The target is an Hpt domain-containing protein from the PVC group.

Target sequence: MVLILLSLQVMNDIKTLIESAGDDRELAVDLLELFKEQAIEGIAALSDAVQKEDSKEAVHLAHKLVGSAIACGFIDLSQELRFIETECQREVPDDIEQRLQTVSQLLERGCNEMGRVLADEKLYEKGAYN

Starting nanobody, numbered sequentially along the chain: QVQLVESGGGLVQAGGSLRLSCAASGFTDDNYVMHWYRQAPGKEREWVAAIISSSDRTHYADSVKGRFTISRDNAKNTVYLQMNSLKPEDTAVYYCNVYDFSFASETDHYWGQGTQVTVSS

All structures and binding changes here are computational predictions, not experimental observations.

## Trial 1: positions 57 and 103

Following Arg57 to Gly and Phe103 to Gln, predicted binding to the target is reduced. In CDR2, glycine gives up the arginine's salt bridge to target Asp30. In CDR3, glutamine loses the phenylalanine's contact with target Gly42 and Lys64. The pose also shifts, and either mutation could be responsible. The starting design remains the incumbent, the best so far.

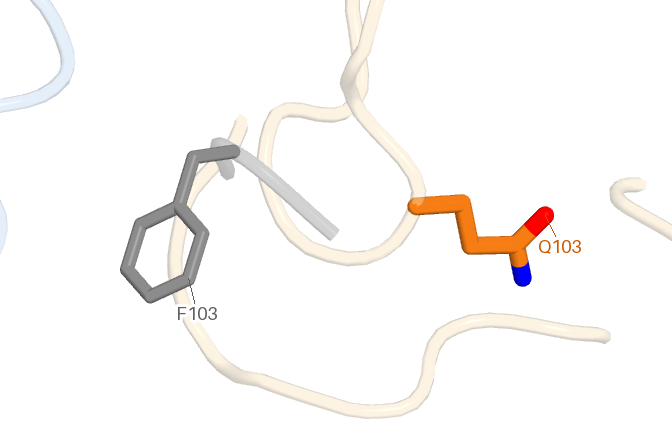
Phe103 to Gln with the old binder overlaid on the new pose, old side chain gray and new orange; target residues, blue in the close-ups, are too distant to appear. Only one of the repeated predictions is pictured each time, with dashes for its possible hydrogen bonds; the text goes by what most predictions agree on, which may be fewer bonds.

## Trial 2: position 99

With Tyr99 to Leu, the binder is expected to bind more tightly. This CDR3 side chain trades target Ala71 for Leu31, which binder Val33 stops touching. Binder Ala104 and His109 also pick up target Gly67 and Ser20, respectively. The smaller, branched leucine may suit the hydrophobic surface and let the loop settle. This variant becomes the incumbent.

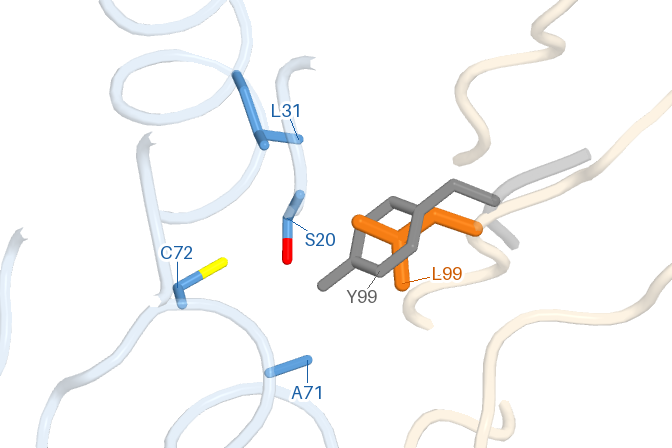
Tyr99 to Leu, with target Ser20, Leu31, Ala71 and Cys72.

## Trial 3: positions 101, 103 and 105

Here the mutations are Phe101 to Tyr, Phe103 to Tyr and Ser105 to Asp, all in CDR3, and the result is a looser predicted binder than the incumbent. Phe101 lies against target Leu31, Leu34, Phe35 and Cys72, whereas tyrosine moves to Ser68 and Ala71. Binder Leu99 loses target Leu31 too, and position 103 stays marginal. Asp105 gains a salt bridge to target Arg82, apparently too little to offset the lost hydrophobic contact.

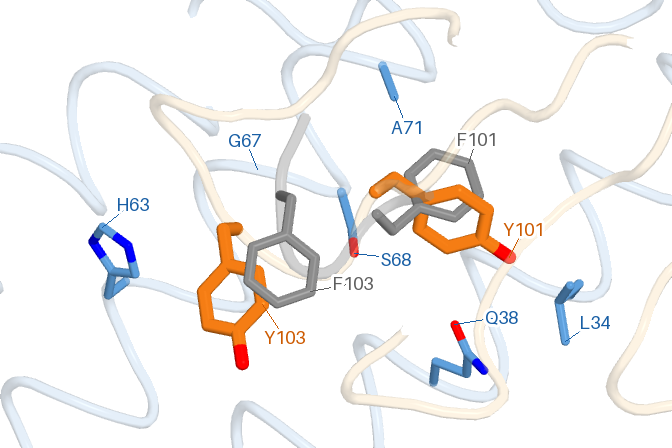
Phe101 to Tyr and Phe103 to Tyr, old binder overlaid on the new pose, with target Leu34, Gly67, Ser68 and Ala71.

## Trial 4: position 54

Ser54 to Arg is worth a look, because it doesn't appreciably move predicted binding. The CDR2 serine only grazes target Leu34. Arginine also reaches Glu37, Gln38 and Glu41, but just as faintly and without a salt bridge. Being near acidic residues seems insufficient, and the incumbent stays.

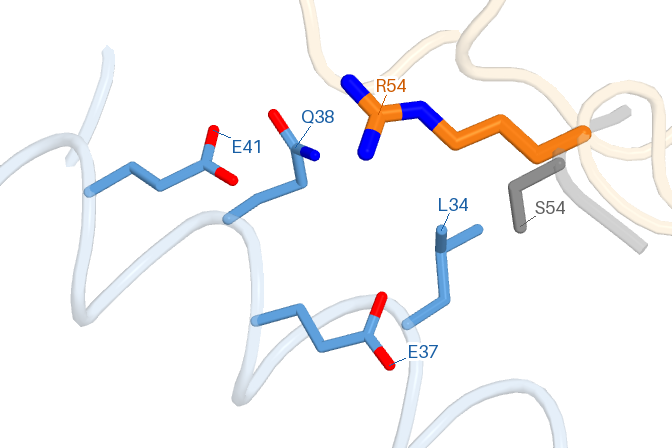
Ser54 to Arg, with target Leu34, Glu37, Gln38 and Glu41.

## Trial 5: positions 31, 100 and 106

Introduced together, Asn31 to Tyr, Asp100 to Ser and Glu106 to Asp give a predicted affinity that is roughly conserved. In CDR1, tyrosine gives up a hydrogen bond to target Gln38 but rests against both Gln38 and Leu34. Position 100 has no lasting contact either way, and the shorter Asp106 loses target Ile70. Gains and losses may cancel, and none of these mutations is kept.

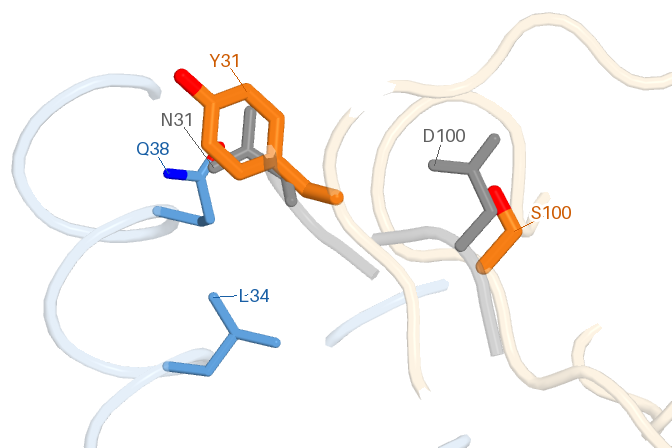
Asn31 to Tyr and Asp100 to Ser, with target Leu34 and Gln38.

## Trial 6: positions 101 and 107

The pairing of Phe101 to Tyr with Thr107 to Pro probably impairs binding, according to the prediction. Tyr101 retains only target Leu34, and the backbone hydrogen bond to Ser68 disappears. Pro107 meets target Gly67 and Ala71, which threonine does not, while binder Ala104 loses Gly67. The thinner contact at 101 is the likelier cost, though it is not isolated here.

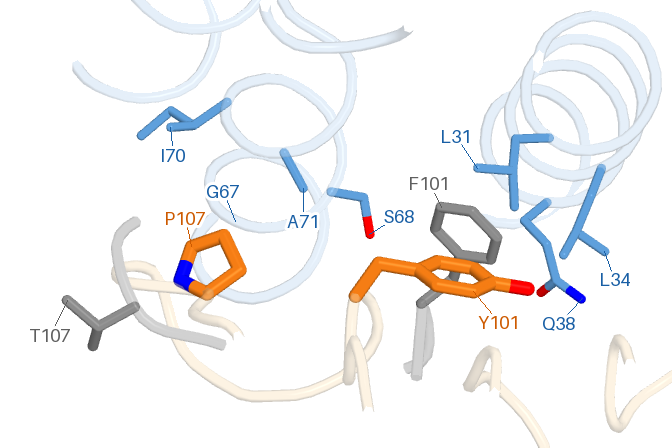
Phe101 to Tyr and Thr107 to Pro, with target Leu31, Leu34, Gly67, Ser68 and Ala71.

## Trial 7: positions 57, 104 and 106

Following Arg57 to Glu, Ala104 to Tyr and Glu106 to Arg, predicted binding is greatly reduced. Glu57 puts a negative charge beside target Asp30, replacing a salt bridge with likely repulsion. Tyr104 and Arg106 lose their predecessors' contacts with target Gly67 and Ile70, respectively. All three changes could contribute.

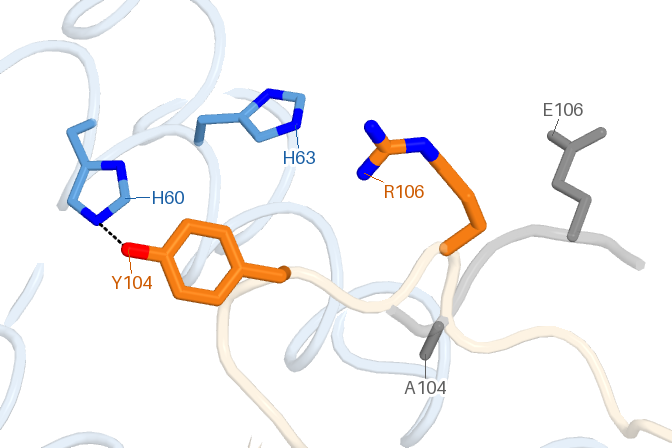
Ala104 to Tyr and Glu106 to Arg, old binder overlaid on the new pose, with target His60 and His63.

## Trial 8: positions 31, 105 and 108

With Asn31 to Ala, Ser105 to Asp and Asp108 to Ala, the binder is expected to bind more tightly. Ala31 still touches target Gln38, without the hydrogen bond. Position 105 skims target Gly67 before and after, while Ala108 drops faint contacts with Gly67 and Ala71. These contacts don't explain the gain. All three mutations pass into the new incumbent.

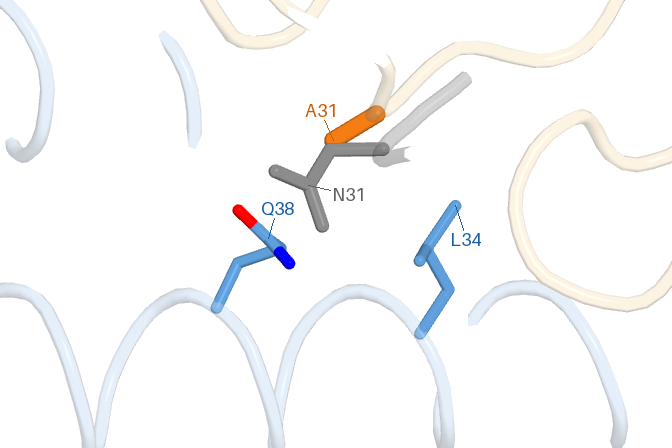
Asn31 to Ala, with target Leu34 and Gln38.

## Trial 9: positions 101 and 103

This trial evaluates Phe101 to Tyr with Phe103 to Tyr, and the resulting binder is predicted to be looser than the incumbent. Tyr101 keeps much of the phenylalanine's footprint but loses target Leu31 and the backbone hydrogen bond to Ser68. Neither ring at 103 holds a contact, so suspicion falls mainly on the new hydroxyl at 101.

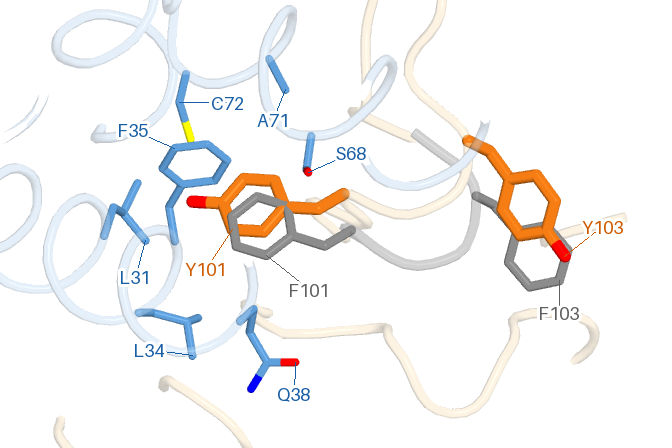
Phe101 to Tyr and Phe103 to Tyr, with target Leu31, Leu34, Phe35, Ser68 and Cys72.

## Trial 10: positions 101 and 109

Phe101 to Tyr with His109 to Arg is worth a look, because it severely impairs predicted binding. Tyr101 again loses target Leu31, although the backbone bond to Ser68 survives. Further along CDR3, histidine sits against target Ser20, whereas arginine merely brushes Ser20 and Glu19. Both losses may matter.

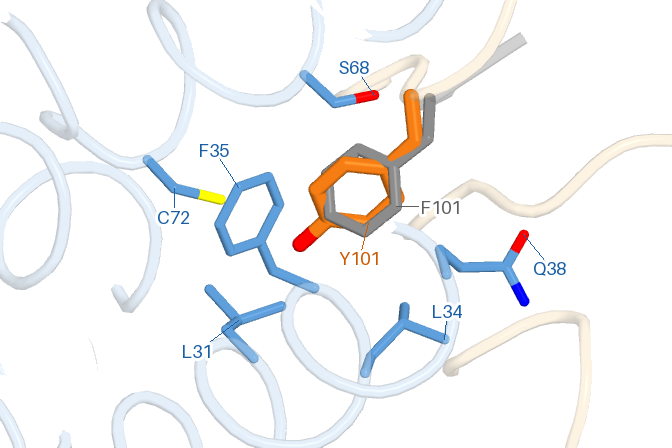
Phe101 to Tyr, with target Leu31, Leu34, Phe35, Gln38, Ser68 and Cys72.

## Trial 11: position 31

Introduced into the binder, Ala31 to Met gives a predicted affinity that is compromised. Methionine keeps target Gln38 and adds Leu34, so the contacts alone don't account for the decline. As with tyrosine in trial 5, reaching Leu34 from here brings no evident benefit. Alanine stays.

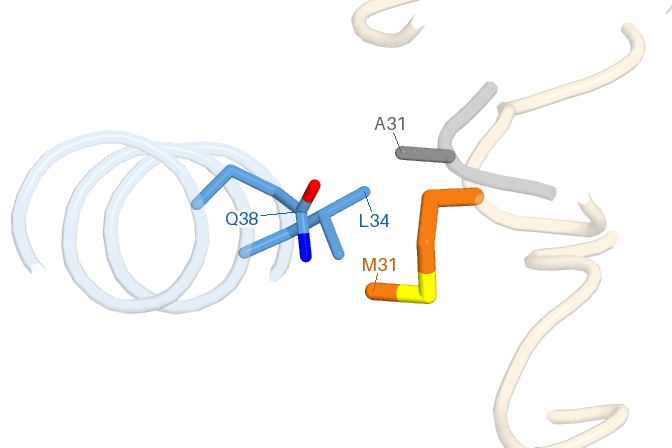
Ala31 to Met, with target Leu34 and Gln38.

## Trial 12: positions 59 and 108

His59 to Tyr together with Ala108 to Asn probably improves binding, the prediction suggests. In CDR2, tyrosine preserves histidine's contacts with target Glu26 and Leu27 and its hydrogen bond to Asp30, and now also lies against Asp30. Binder Val33 gains target Leu27 as Trp47 and Ala50 lose it. Asn108 adds only light contact with target Gly67, Ser68 and Ala71. The larger ring is a plausible cause, but the two mutations are not separated, and both join the incumbent.

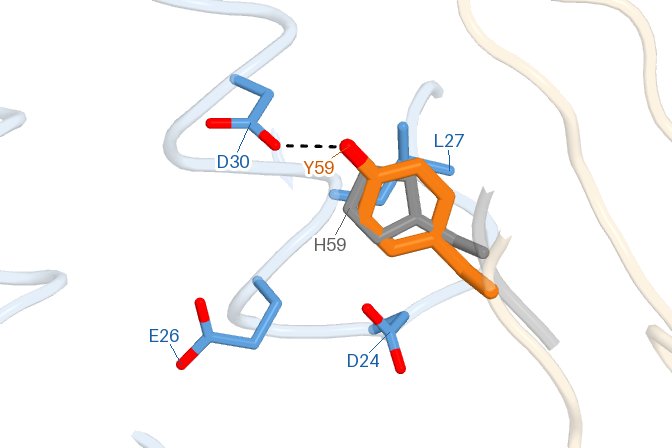
His59 to Tyr, with target Asp24, Glu26, Leu27 and Asp30.

## Trial 13: positions 31 and 53

Following Ala31 to Arg and Ser53 to Ile, predicted binding is reduced. Arg31 keeps target Gln38 and adds a salt bridge to Glu41, while position 53 stays off the target. However, binder Ile52 loses target Asp30 and Leu34, and binder Val33 loses Leu27. The disturbance to these neighbors may outweigh the new charge pair.

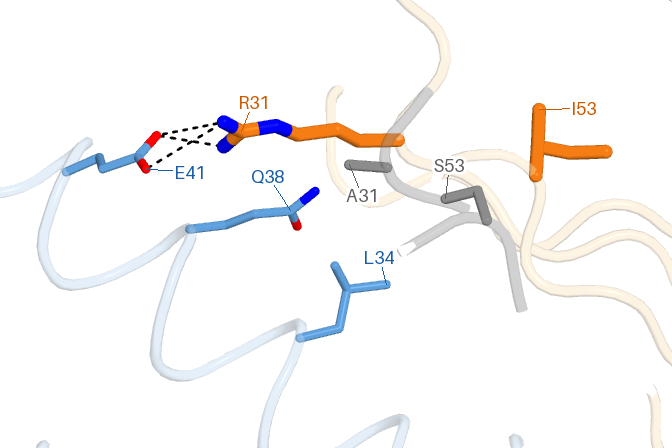
Ala31 to Arg and Ser53 to Ile, with target Leu34, Gln38 and Glu41.

## Trial 14: positions 59 and 102

With Tyr59 to Lys and Ser102 to Ala, the binder is expected to bind far less tightly. Lysine still reaches target Leu27 and forms a salt bridge with Glu26, but gives up both the packing and the hydrogen bond with Asp30. Position 102 grazes target Lys64 either way. A flexible cation seems a poor substitute for the ring at 59.

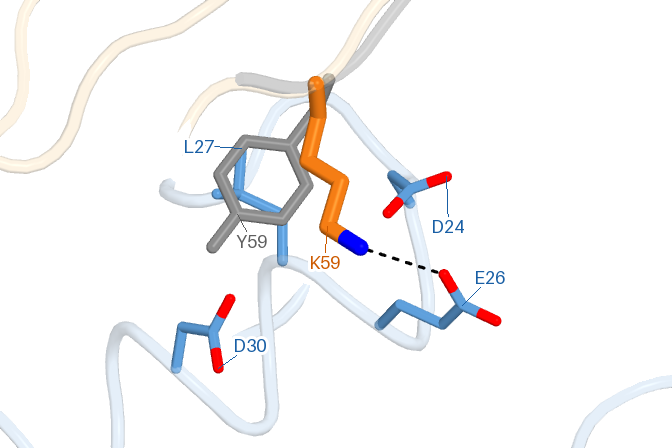
Tyr59 to Lys, with target Asp24, Glu26, Leu27 and Asp30.

## Trial 15: position 35

Next under evaluation is His35 to Val, and the result is a much looser predicted binder than the incumbent. This CDR1 histidine hydrogen-bonds to the backbone of target Ser20 and rests against Ala21. Valine is shorter, has no polar side-chain group and keeps neither contact, and surrounding contacts reshuffle. As the only mutation, it marks His35 as a likely anchor.

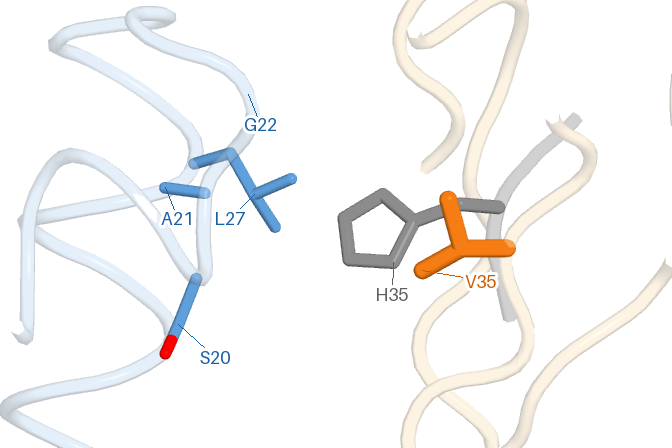
His35 to Val, with target Ser20, Ala21, Gly22 and Leu27.

## Trial 16: positions 59 and 103

Tyr59 to Val with Phe103 to Val is worth a look, because it sharply impairs predicted binding. Val59 touches target Asp24 and Leu27 but loses Glu26 and Asp30. Binder Ser55 picks up a hydrogen bond to target Asp30, while binder Trp47 loses Asp24 and His109 loses Ser20. Position 103 remains peripheral, so removing Tyr59 is the more likely cause.

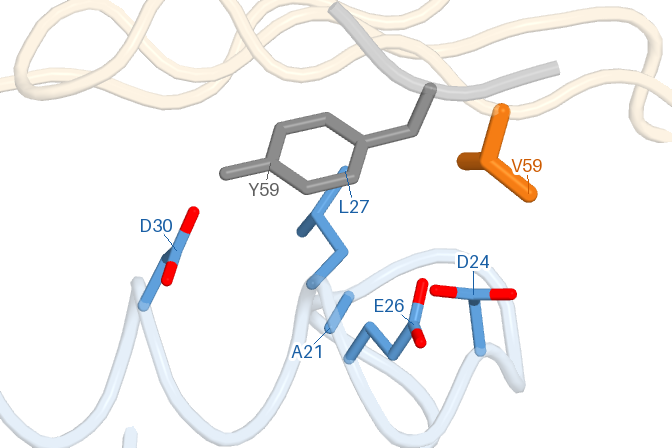
Tyr59 to Val, with target Ala21, Asp24, Glu26, Leu27 and Asp30.

## Trial 17: position 101

Introduced on its own, Phe101 to Tyr gives a predicted affinity that is badly compromised. Tyrosine keeps target Leu34 and Gln38 and makes a backbone hydrogen bond to Ser68, but loses Leu31, Phe35 and Cys72. Binder Ala31 and Ile52 lose contacts too. Every Tyr101 variant has lost target Leu31, which suggests that this largely nonpolar site accommodates a hydroxyl poorly.

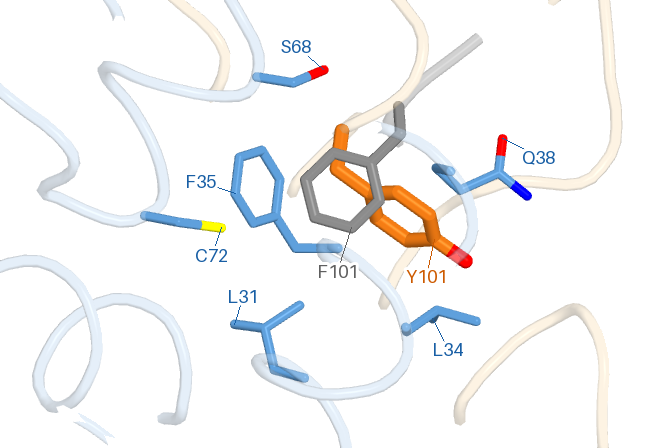
Phe101 to Tyr, with target Leu31, Leu34, Phe35, Gln38, Ser68 and Cys72.

## Trial 18: positions 33 and 59

Val33 to Gly combined with Tyr59 to Lys probably impairs binding severely, going by the prediction. In the incumbent, both positions touch target Leu27, and Tyr59 also holds Glu26 and Asp30. The variant has no reliable predicted pose, so its contacts cannot be read, nor the blame divided.

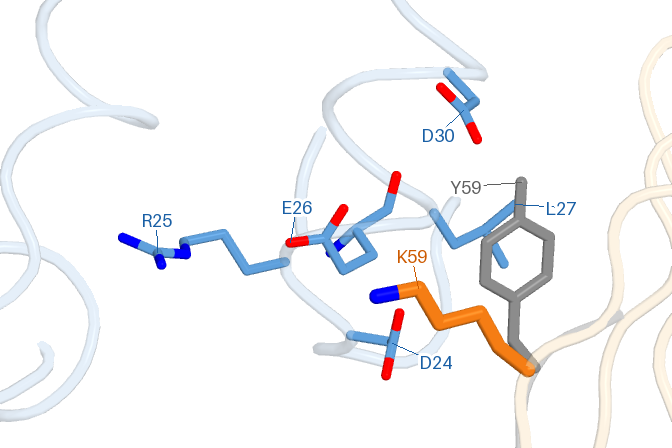
Tyr59 to Lys, with the variant overlaid on the earlier pose beside target Asp24, Arg25, Glu26, Leu27 and Asp30.

## What this target wants

The best design comes from trial 12 and carries Asn31 to Ala, His59 to Tyr, Tyr99 to Leu, Ser105 to Asp and Asp108 to Asn. It is predicted to bind far better than the start, with a confidently modelled interface.

Final sequence: QVQLVESGGGLVQAGGSLRLSCAASGFTDDAYVMHWYRQAPGKEREWVAAIISSSDRTYYADSVKGRFTISRDNAKNTVYLQMNSLKPEDTAVYYCNVLDFSFADETNHYWGQGTQVTVSS

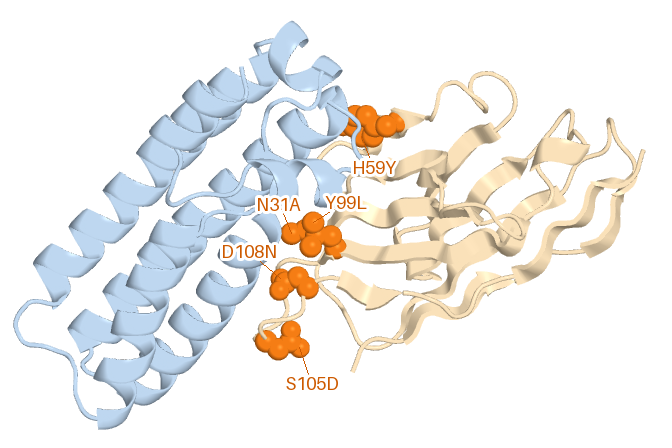
The final complex, target pale blue and binder pale orange, with side chains that differ from the start as orange spheres.

The predictions favor nonpolar side chains against the target's helical patch of Leu31, Leu34, Phe35 and Cys72: phenylalanine at binder position 101, supported by leucine at 99. At the acidic face around target Glu26 and Asp30, they favor Arg57 for salt bridges and, at 59, a ring that can hydrogen-bond, with tyrosine in the best design. Binder His35 and His109 supply hydrogen bonds to target Ser20, and a small alanine suffices at 31.

Other binder contacts, less directly tested, complete the interface: Val33 with target Leu27, Ile52 with Asp30 and Leu34, framework Trp47 with the Gly22 and Asp24 loop, Ala104 with Lys64, and Glu106 with His63 and Arg82.

The predictions argue most directly against tyrosine at 101, valine at 35 and methionine at 31. From combined mutations, they also disfavor lysine or valine at 59 and giving up the positive charge at 57. New salt bridges accompany several predicted losses, so one is unlikely to be worth sacrificing existing packing for.